# Replacements in an antibody Fv against Profilin-2

The target is Profilin-2 from Caenorhabditis elegans.

Target sequence: MSGWDDYIKLLFGKSPAIKRAAIIGSDGSVWARSGDANAFRATEVELKRFAALFNDINSVPGTGADLEEIHYIVPRVEEKLIFGKKEQTGFFAAKTNQAIVIAMYEGDNAQSASVRAGVEYIAQYLASSGY

Starting Fv, numbered sequentially along each chain: VH: QVQLVQSGAEVKKPGSSVKVSCKASGYTFTDYYISWVRQAPGQGLEWIGGIDAENGKTNYNAKFQGRVTITVDKSTTTAYMELSSLRSEDTAVYFCARGGVIVMPSSMDVWGQGTTVTVSS VL: DIQMTQSPSSLSASVGDRVTITCKASQSILLHFAWYQQKPGKAPKFLIYAGTLLYSGVPDRFSGSGSGTDFTLTISSLQPEDFATYFCQQGYKYIFTFGQGTKLEIK

Folding the sequences together gives this model.
Amino acid sequence: MSGWDDYIKLLFGKSPAIKRAAIIGSDGSVWARSGDANAFRATEVELKRFAALFNDINSVPGTGADLEEIHYIVPRVEEKLIFGKKEQTGFFAAKTNQAIVIAMYEGDNAQSASVRAGVEYIAQYLASSGY
Amino acid sequence: QVQLVQSGAEVKKPGSSVKVSCKASGYTFTDYYISWVRQAPGQGLEWIGGIDAENGKTNYNAKFQGRVTITVDKSTTTAYMELSSLRSEDTAVYFCARGGVIVMPSSMDVWGQGTTVTVSS
Amino acid sequence: DIQMTQSPSSLSASVGDRVTITCKASQSILLHFAWYQQKPGKAPKFLIYAGTLLYSGVPDRFSGSGSGTDFTLTISSLQPEDFATYFCQQGYKYIFTFGQGTKLEIK
Repeated sequence: MSGWDDYIKLLFGKSPAIKRAAIIGSDGSVWARSGDANAFRATEVELKRFAALFNDINSVPGTGADLEEIHYIVPRVEEKLIFGKKEQTGFFAAKTNQAIVIAMYEGDNAQSASVRAGVEYIAQYLASSGY
Repeated sequence: QVQLVQSGAEVKKPGSSVKVSCKASGYTFTDYYISWVRQAPGQGLEWIGGIDAENGKTNYNAKFQGRVTITVDKSTTTAYMELSSLRSEDTAVYFCARGGVIVMPSSMDVWGQGTTVTVSS
Repeated sequence: DIQMTQSPSSLSASVGDRVTITCKASQSILLHFAWYQQKPGKAPKFLIYAGTLLYSGVPDRFSGSGSGTDFTLTISSLQPEDFATYFCQQGYKYIFTFGQGTKLEIK
């Protein structure tokens, strides 16, 4: 069990709408991921491709994003945040200097707002710890 | 088993210095931060400063800046805290504690037994 | 300098009671926050880190909540061994500050 697993626990505690989660390096390498009933199933190849989206973030709404072999529409991005949506599911991903915090969620706009807030908070916590 | 063992009690005169040792065992010394915390009789906990055991970088409470020096010796897995220009109000129990960098960051999970320093004429 | 204010300073309670101790930081510290228990003549004992995560071996009657500036320690059903002084601690950017302590005494 890696020390990064604590960050997965903290992220789940931010919103019950979060169903799967990961902390990855900015190069797409996996630092921690949720497992068992909440298994985050993105492959290393997929995660490297996903992490690279942050290198040209303003183009991402035009292409969408893929995680766990699911294609998401990206309605908007912000400086270090990608929001993806598919029906009543989605994800938020926030980038720090060294890491990307990813949460896959289920729910409506109220749930997506709480998930975004949680993802950004954990990203700020990582950044303030030097990541 | 993770353990921090401190040097014995000290009785000092005002104006002198004290150097307390903290011997670490049961874990990879250079993966952790070491903090020093004191407690005067009947008082709360006061952080003095700490050191990254890998690179030797220190952070000090501004109150003690200029009279405290914290060091490590990687070969003996021992941290040291030296407090100079002692006054009677420096009478306290001095603790060392280790803190995580990735796991349990900004926390002090294992503590030494404490070293009583008495400053009196 | 980040100040930590605990409430209450002291508290009398009976075995079986539910108690709550709060700690407020003078600015946001995110989750750079921990709770400690200390008995007379002993080193502090680590209880909770990152605001909510229970340290290994700590009984589950202890719980923590909060983030940012406002943090709470709850003991759901006091046991005789829980009468002690409790300290909160912030560690934002590796400068650490303790609250003044909360003394929990038997009623």

Every structure and outcome here is a computed prediction, not a bench measurement.

## Light L31F, Y49R and A50M

The starting Fv is the first reference, meaning the best design so far. Its light L31 lies against target L10, Y121 and Y125, light Y49 hydrogen-bonds to target D6, and light A50 touches target L10.

The variant is predicted to bind far worse, with no reliable pose to inspect. Two larger side chains beside target L10 may crowd it, but the replacements cannot be judged separately.

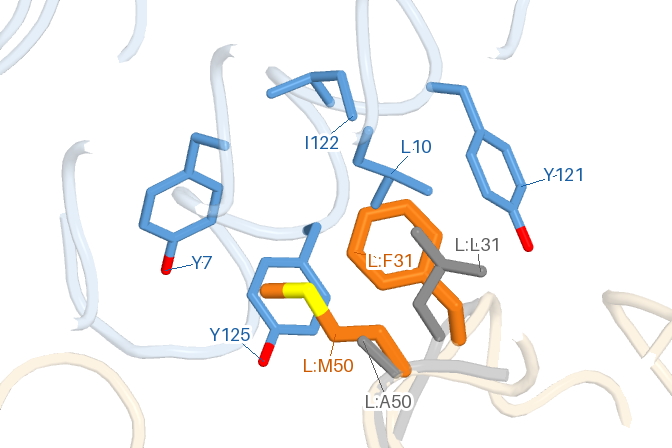
Light L31F and A50M, old side chains in gray and new in orange, with target Y7, L10, Y121, I122 and Y125 in blue. Only one of the repeated predictions is pictured each time, with dashes for its possible hydrogen bonds; the description keeps to bonds found in a majority of the models.

## Light H32I

Isoleucine replaces light H32, which rests on target Y125 and S129 and hydrogen-bonds to target S128.

Predicted binding is far worse, and the Fv cannot be placed with confidence. Isoleucine has neither a flat ring nor a polar side chain, and either loss could matter.

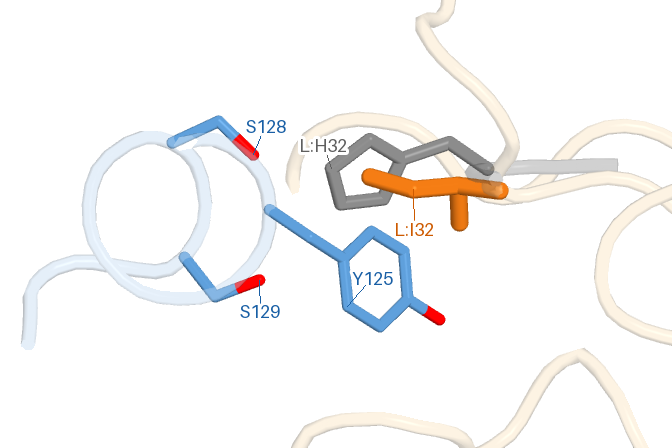
Light H32I beside target Y125, S128 and S129.

## Heavy V103A

Heavy V103, in CDR-H3, touches target G3 and is trimmed to alanine.

This variant is predicted to bind better and becomes the reference. The alanine packs against target Y7, so the smaller side chain probably lets the loop settle more comfortably on the target's N-terminal helix.

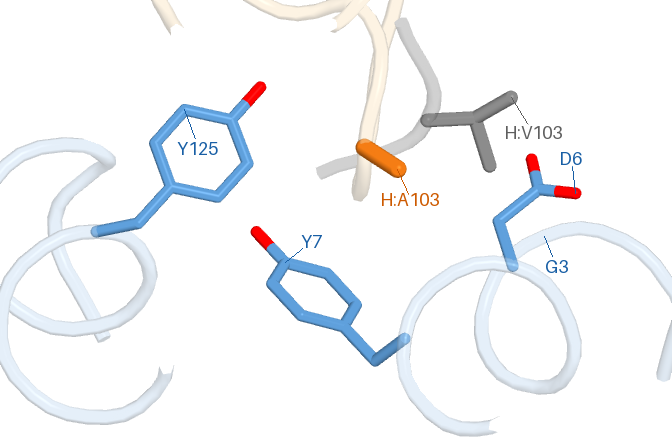
Heavy V103A near target G3, D6, Y7 and Y125, with the old binder laid onto the new pose.

## Heavy A103V and P105Y, light T52Y

Heavy A103 sits against target Y7, heavy P105 grazes target Y125 and S129, and light T52 just reaches target L10.

With all three replaced, the Fv is predicted to bind worse. The valine touches target D6 and Y7, heavy Y105 meets target S129, and light Y52 contacts target L10 and G13, hydrogen-bonding to the L10 backbone. Light H32, however, stops packing against target S128 and S129, which may outweigh those gains.

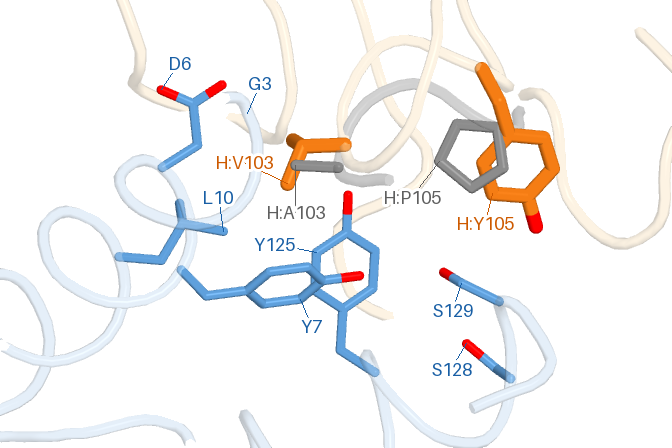
Heavy A103V and P105Y with target D6, Y7, Y125, S128 and S129.

## Heavy A103Y, light H32S and Y49K

In the reference, heavy A103 touches target Y7, light H32 covers target Y125, S128 and S129, and light Y49 hydrogen-bonds to target D6.

The prediction is for worse binding. Heavy Y103 hydrogen-bonds to the backbone of target M1, S2 and G3, and light K49 forms a salt bridge with target D6. But light S32 only brushes target Y125, and light L31 loses target L10. The new polar contacts apparently do not repay the lost CDR-L1 packing.

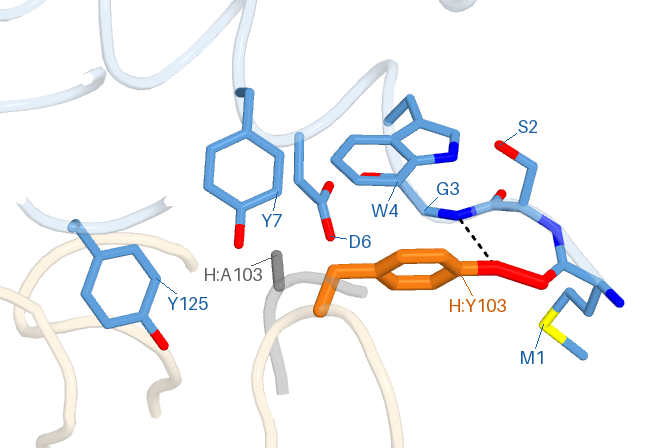
Heavy A103Y among target M1, S2, G3, W4 and Y7.

## Light L30W, Y49K and A50N

Light L30 lies across target Y121, Q124 and Y125, while light Y49 contacts target D6 and light A50 contacts target L10.

This combination is predicted to bind far worse. The tryptophan trades target Y125 for S128, the lysine pairs with target D6, and the asparagine hydrogen-bonds to target Y125. Light G68 loses its backbone hydrogen bond to target Y121, and light H32 its packing against target S128. Added bulk may shift the light chain, though no single replacement can be blamed.

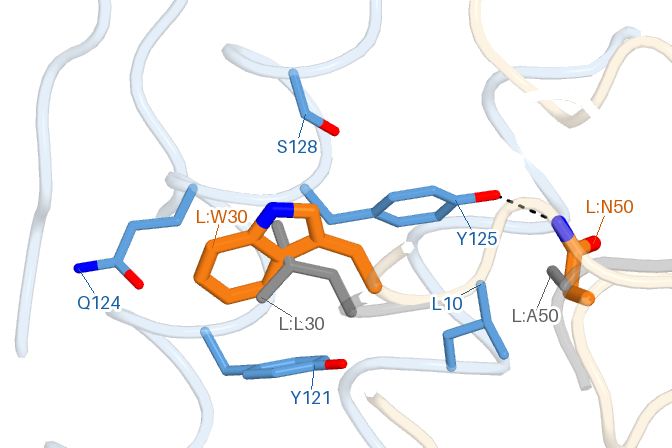
Light L30W and A50N with target L10, Y121, Q124, Y125 and S128.

## Heavy A103L and P105E, light Y92F

Heavy A103 rests on target Y7. Heavy P105 skims target Y125 and S129, and light Y92 skims target S128.

Binding is predicted to be far worse. The leucine reaches target D6, Y7, L10 and Y125, the glutamate hydrogen-bonds to target Y131, and the phenylalanine stays marginal. Light H32 loses target S129. Since alanine outdid valine at heavy 103, leucine may be too large, but this variant does not isolate it.

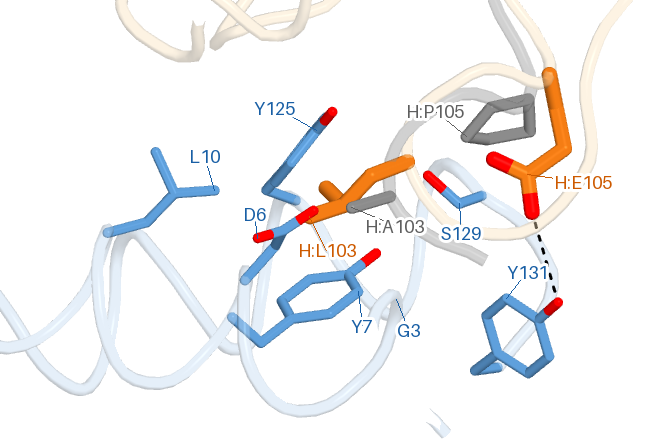
Heavy A103L and P105E with target D6, Y7, L10, Y125, S129 and Y131.

## Heavy I102G

Glycine replaces heavy I102, whose side chain touches target G3 and W4 and whose backbone hydrogen-bonds to target Y7.

The variant is predicted to bind about as well, so the reference stands. The glycine hardly reaches target G3, while heavy A103 picks up target Y131. The loop may adjust enough to make up for the missing side chain.

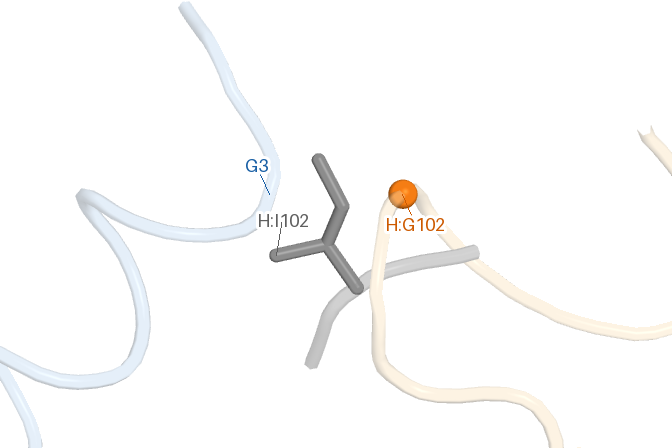
Heavy I102G near target G3, with the old binder laid onto the new pose.

## Light L30V

Light L30, against target Y121, Q124 and Y125, is shortened to valine.

Predicted binding is essentially unchanged, and leucine stays. Valine keeps the same partners and the backbone hydrogen bond to target Y121, so a somewhat smaller aliphatic group seems sufficient.

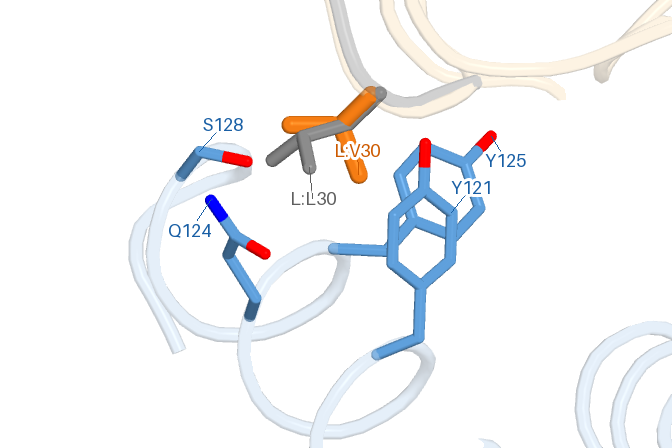
Light L30V beside target Y121, Q124, Y125 and S128.

## Light H32T

Threonine replaces light H32, which contacts target Y125, S128 and S129 and hydrogen-bonds to S128.

The Fv is predicted to bind far worse and has no trustworthy pose. Threonine can hydrogen-bond, yet it fares as isoleucine did. That suggests polarity alone is not enough, and that histidine's reach and flat shape count.

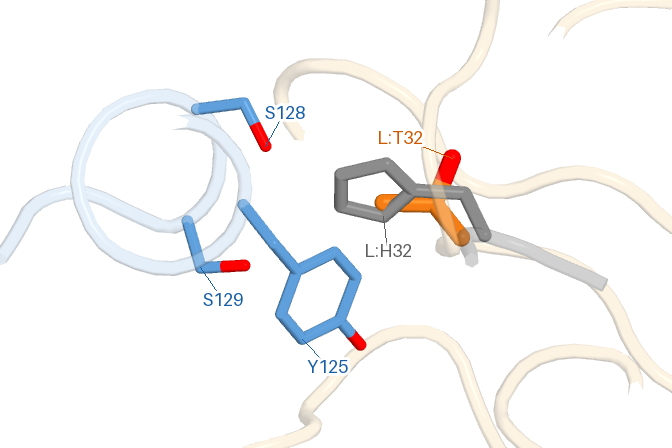
Light H32T beside target Y125, S128 and S129.

## Heavy I102W, light L30I and Y49I

Heavy I102 packs against target G3 and W4, light L30 against target Y121, Q124 and Y125, and light Y49 hydrogen-bonds to target D6.

Far worse binding is predicted, with no dependable structure to explain it. Tryptophan's bulk, the altered branching at light 30 and the missing hydroxyl at light 49 are all possible causes.

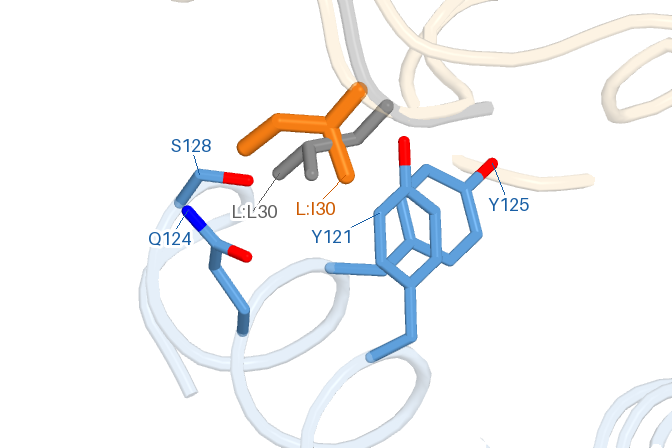
Light L30I with target Y121, Q124, Y125 and S128.

## Light L31S

Light L31, which spans target L10 on one helix and Y121 and Y125 on another, becomes serine.

This variant is predicted to bind worse. Serine makes hydrogen bonds to both target tyrosines, mostly through its backbone, but no longer reaches target L10. Light S67 and G68 also lose their contacts with target Y121. Hydrogen bonds seem a poor exchange for filling this hydrophobic patch.

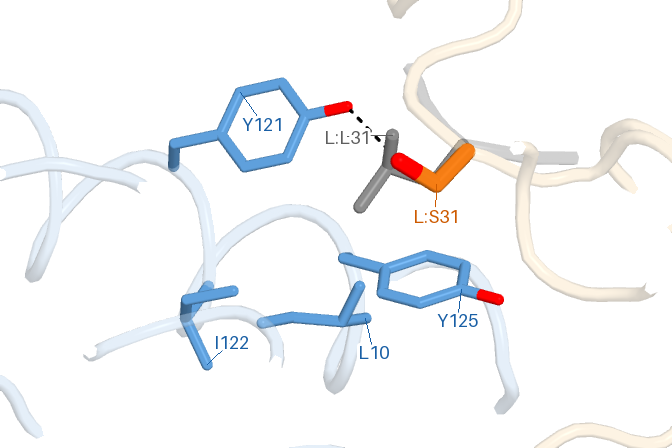
Light L31S with target L10, Y121, I122 and Y125.

## Heavy P105E

Heavy P105, in only glancing contact with target Y125 and S129, becomes glutamate, this time alone.

The Fv is predicted to bind better, and the reference now carries heavy A103 and E105. The glutamate hydrogen-bonds to target Y131 and lies against it. Its length and polar tip probably account for the gain, although removing proline may also relax the loop. The earlier loss with this replacement therefore likely came from its companions or their combination.

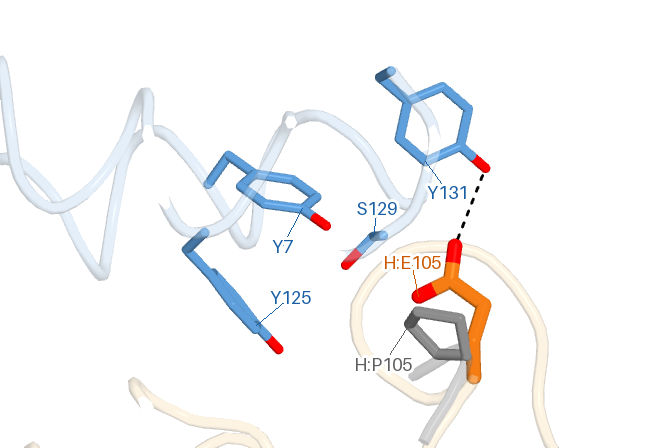
Heavy P105E with target Y7, Y125, S129 and Y131.

## Heavy Y32H and M108L, light Y92F

Neither heavy Y32, in CDR-H1, nor heavy M108, in CDR-H3, touches the target consistently. Light Y92 only grazes target S128.

The prediction is for better binding, and all three replacements enter the reference. The new heavy residues still lack lasting contacts and light F92 remains marginal, so the contacts do not explain the gain.

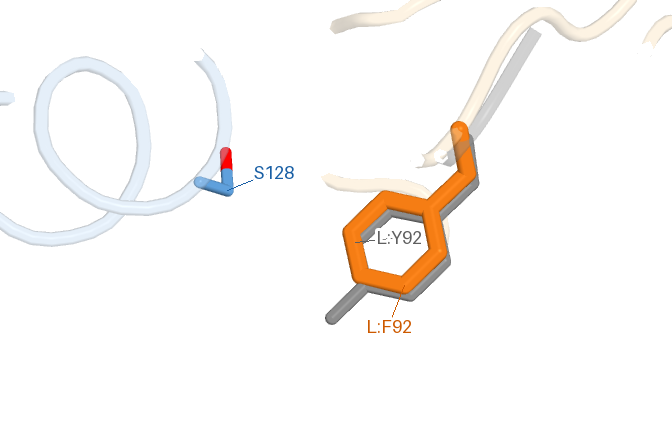
Light Y92F near target S128.

## Light L31K

Lysine replaces light L31 amid target L10, Y121 and Y125.

The variant is predicted to bind far worse. Lysine keeps those neighbours and adds a backbone hydrogen bond to target Y125, but light A50 loses target L10, light L53 loses target K9 and heavy I102 loses target Y7. A charge is probably costly in this nonpolar spot, and the longer chain may disturb the fit nearby.

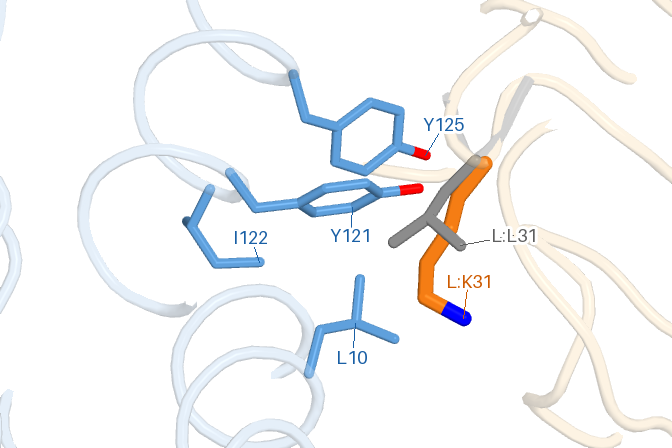
Light L31K among target L10, Y121, I122 and Y125.

## Heavy V101P

Heavy V101 has no persistent target contact and becomes proline.

Binding is predicted to stay about the same, and the valine is kept. Proline makes no lasting contact either. Some neighbouring contacts shift, but the loop appears to tolerate the stiffer backbone.

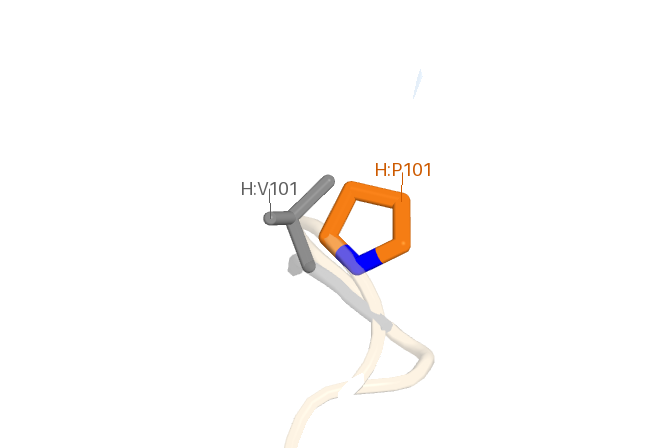
Heavy V101P, with no target residue close enough to draw.

## Light F92Y

Light F92, just within reach of target S128, returns to tyrosine.

The Fv is predicted to bind about equally well, so phenylalanine remains. Tyrosine's contact is just as faint. With the hydroxyl making so little difference, the gain that accompanied light Y92F probably belongs to heavy Y32H, heavy M108L or both.

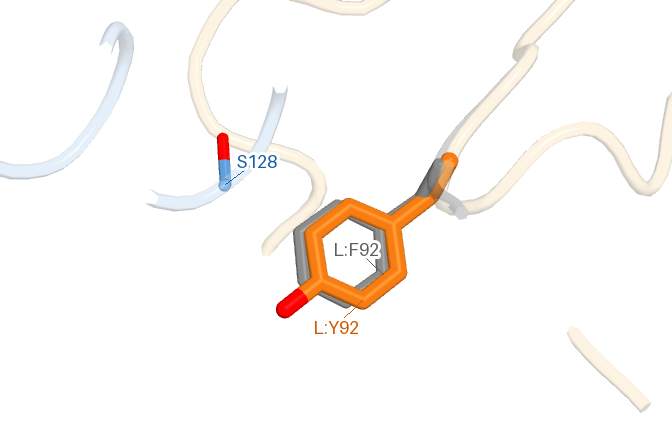
Light F92Y near target S128.

## Light L31A

Light L31, against target L10, Y121 and Y125, is cut back to alanine.

Predicted binding is worse. The alanine backbone hydrogen-bonds to both target tyrosines, but it packs only against Y125, and light S67 and G68 again let go of target Y121. Alanine behaves much like serine, which points to lost volume as their shared problem.

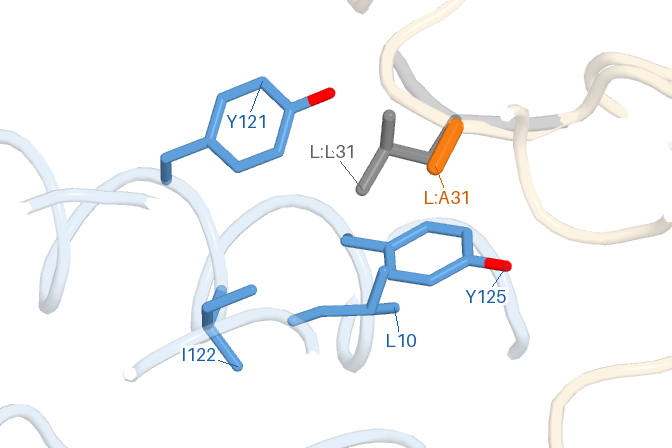
Light L31A with target L10, Y121, I122 and Y125.

## The resulting Fv: heavy Y32H, V103A, P105E and M108L, light Y92F

The best design carries these five replacements. It is predicted to bind far better than the starting Fv, and its interface is modelled with confidence.

Final sequence: VH: QVQLVQSGAEVKKPGSSVKVSCKASGYTFTDHYISWVRQAPGQGLEWIGGIDAENGKTNYNAKFQGRVTITVDKSTTTAYMELSSLRSEDTAVYFCARGGVIAMESSLDVWGQGTTVTVSS VL: DIQMTQSPSSLSASVGDRVTITCKASQSILLHFAWYQQKPGKAPKFLIYAGTLLYSGVPDRFSGSGSGTDFTLTISSLQPEDFATYFCQQGFKYIFTFGQGTKLEIK

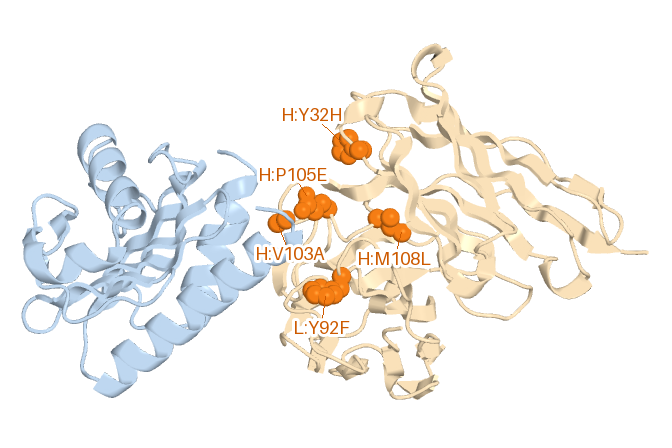
The whole final complex, with the target pale blue, the binder pale orange and side chains that differ from the start as orange spheres.

## What Profilin-2 wants from a binder

The predictions favor a binder that bridges the target's N-terminal helix (D6, Y7, L10) and C-terminal helix (Y121, Y125, S128, S129), with CDR-L1 at the centre. At light 31 they favor leucine, a medium-sized hydrophobe, over small or positively charged residues. At light 32 they favor histidine, whose ring both packs and hydrogen-bonds; isoleucine and threonine are best avoided. Light 30 accepts leucine or valine. Keeping light Y49 against target D6 and light A50 against target L10 is prudent, though both were replaced only in combinations.

In CDR-H3, the predictions favor a small residue at heavy 103, beside target Y7, and glutamate at heavy 105 to reach target Y131. Heavy 101 tolerates proline, heavy 102 glycine, and light 92 either phenylalanine or tyrosine. Heavy H32 and L108 are worth keeping together, though their role is unexplained.

Above all, the predictions argue against buying new contacts at the expense of light L31 and H32. Several variants add hydrogen bonds or a salt bridge while loosening that packing, and are predicted to bind worse.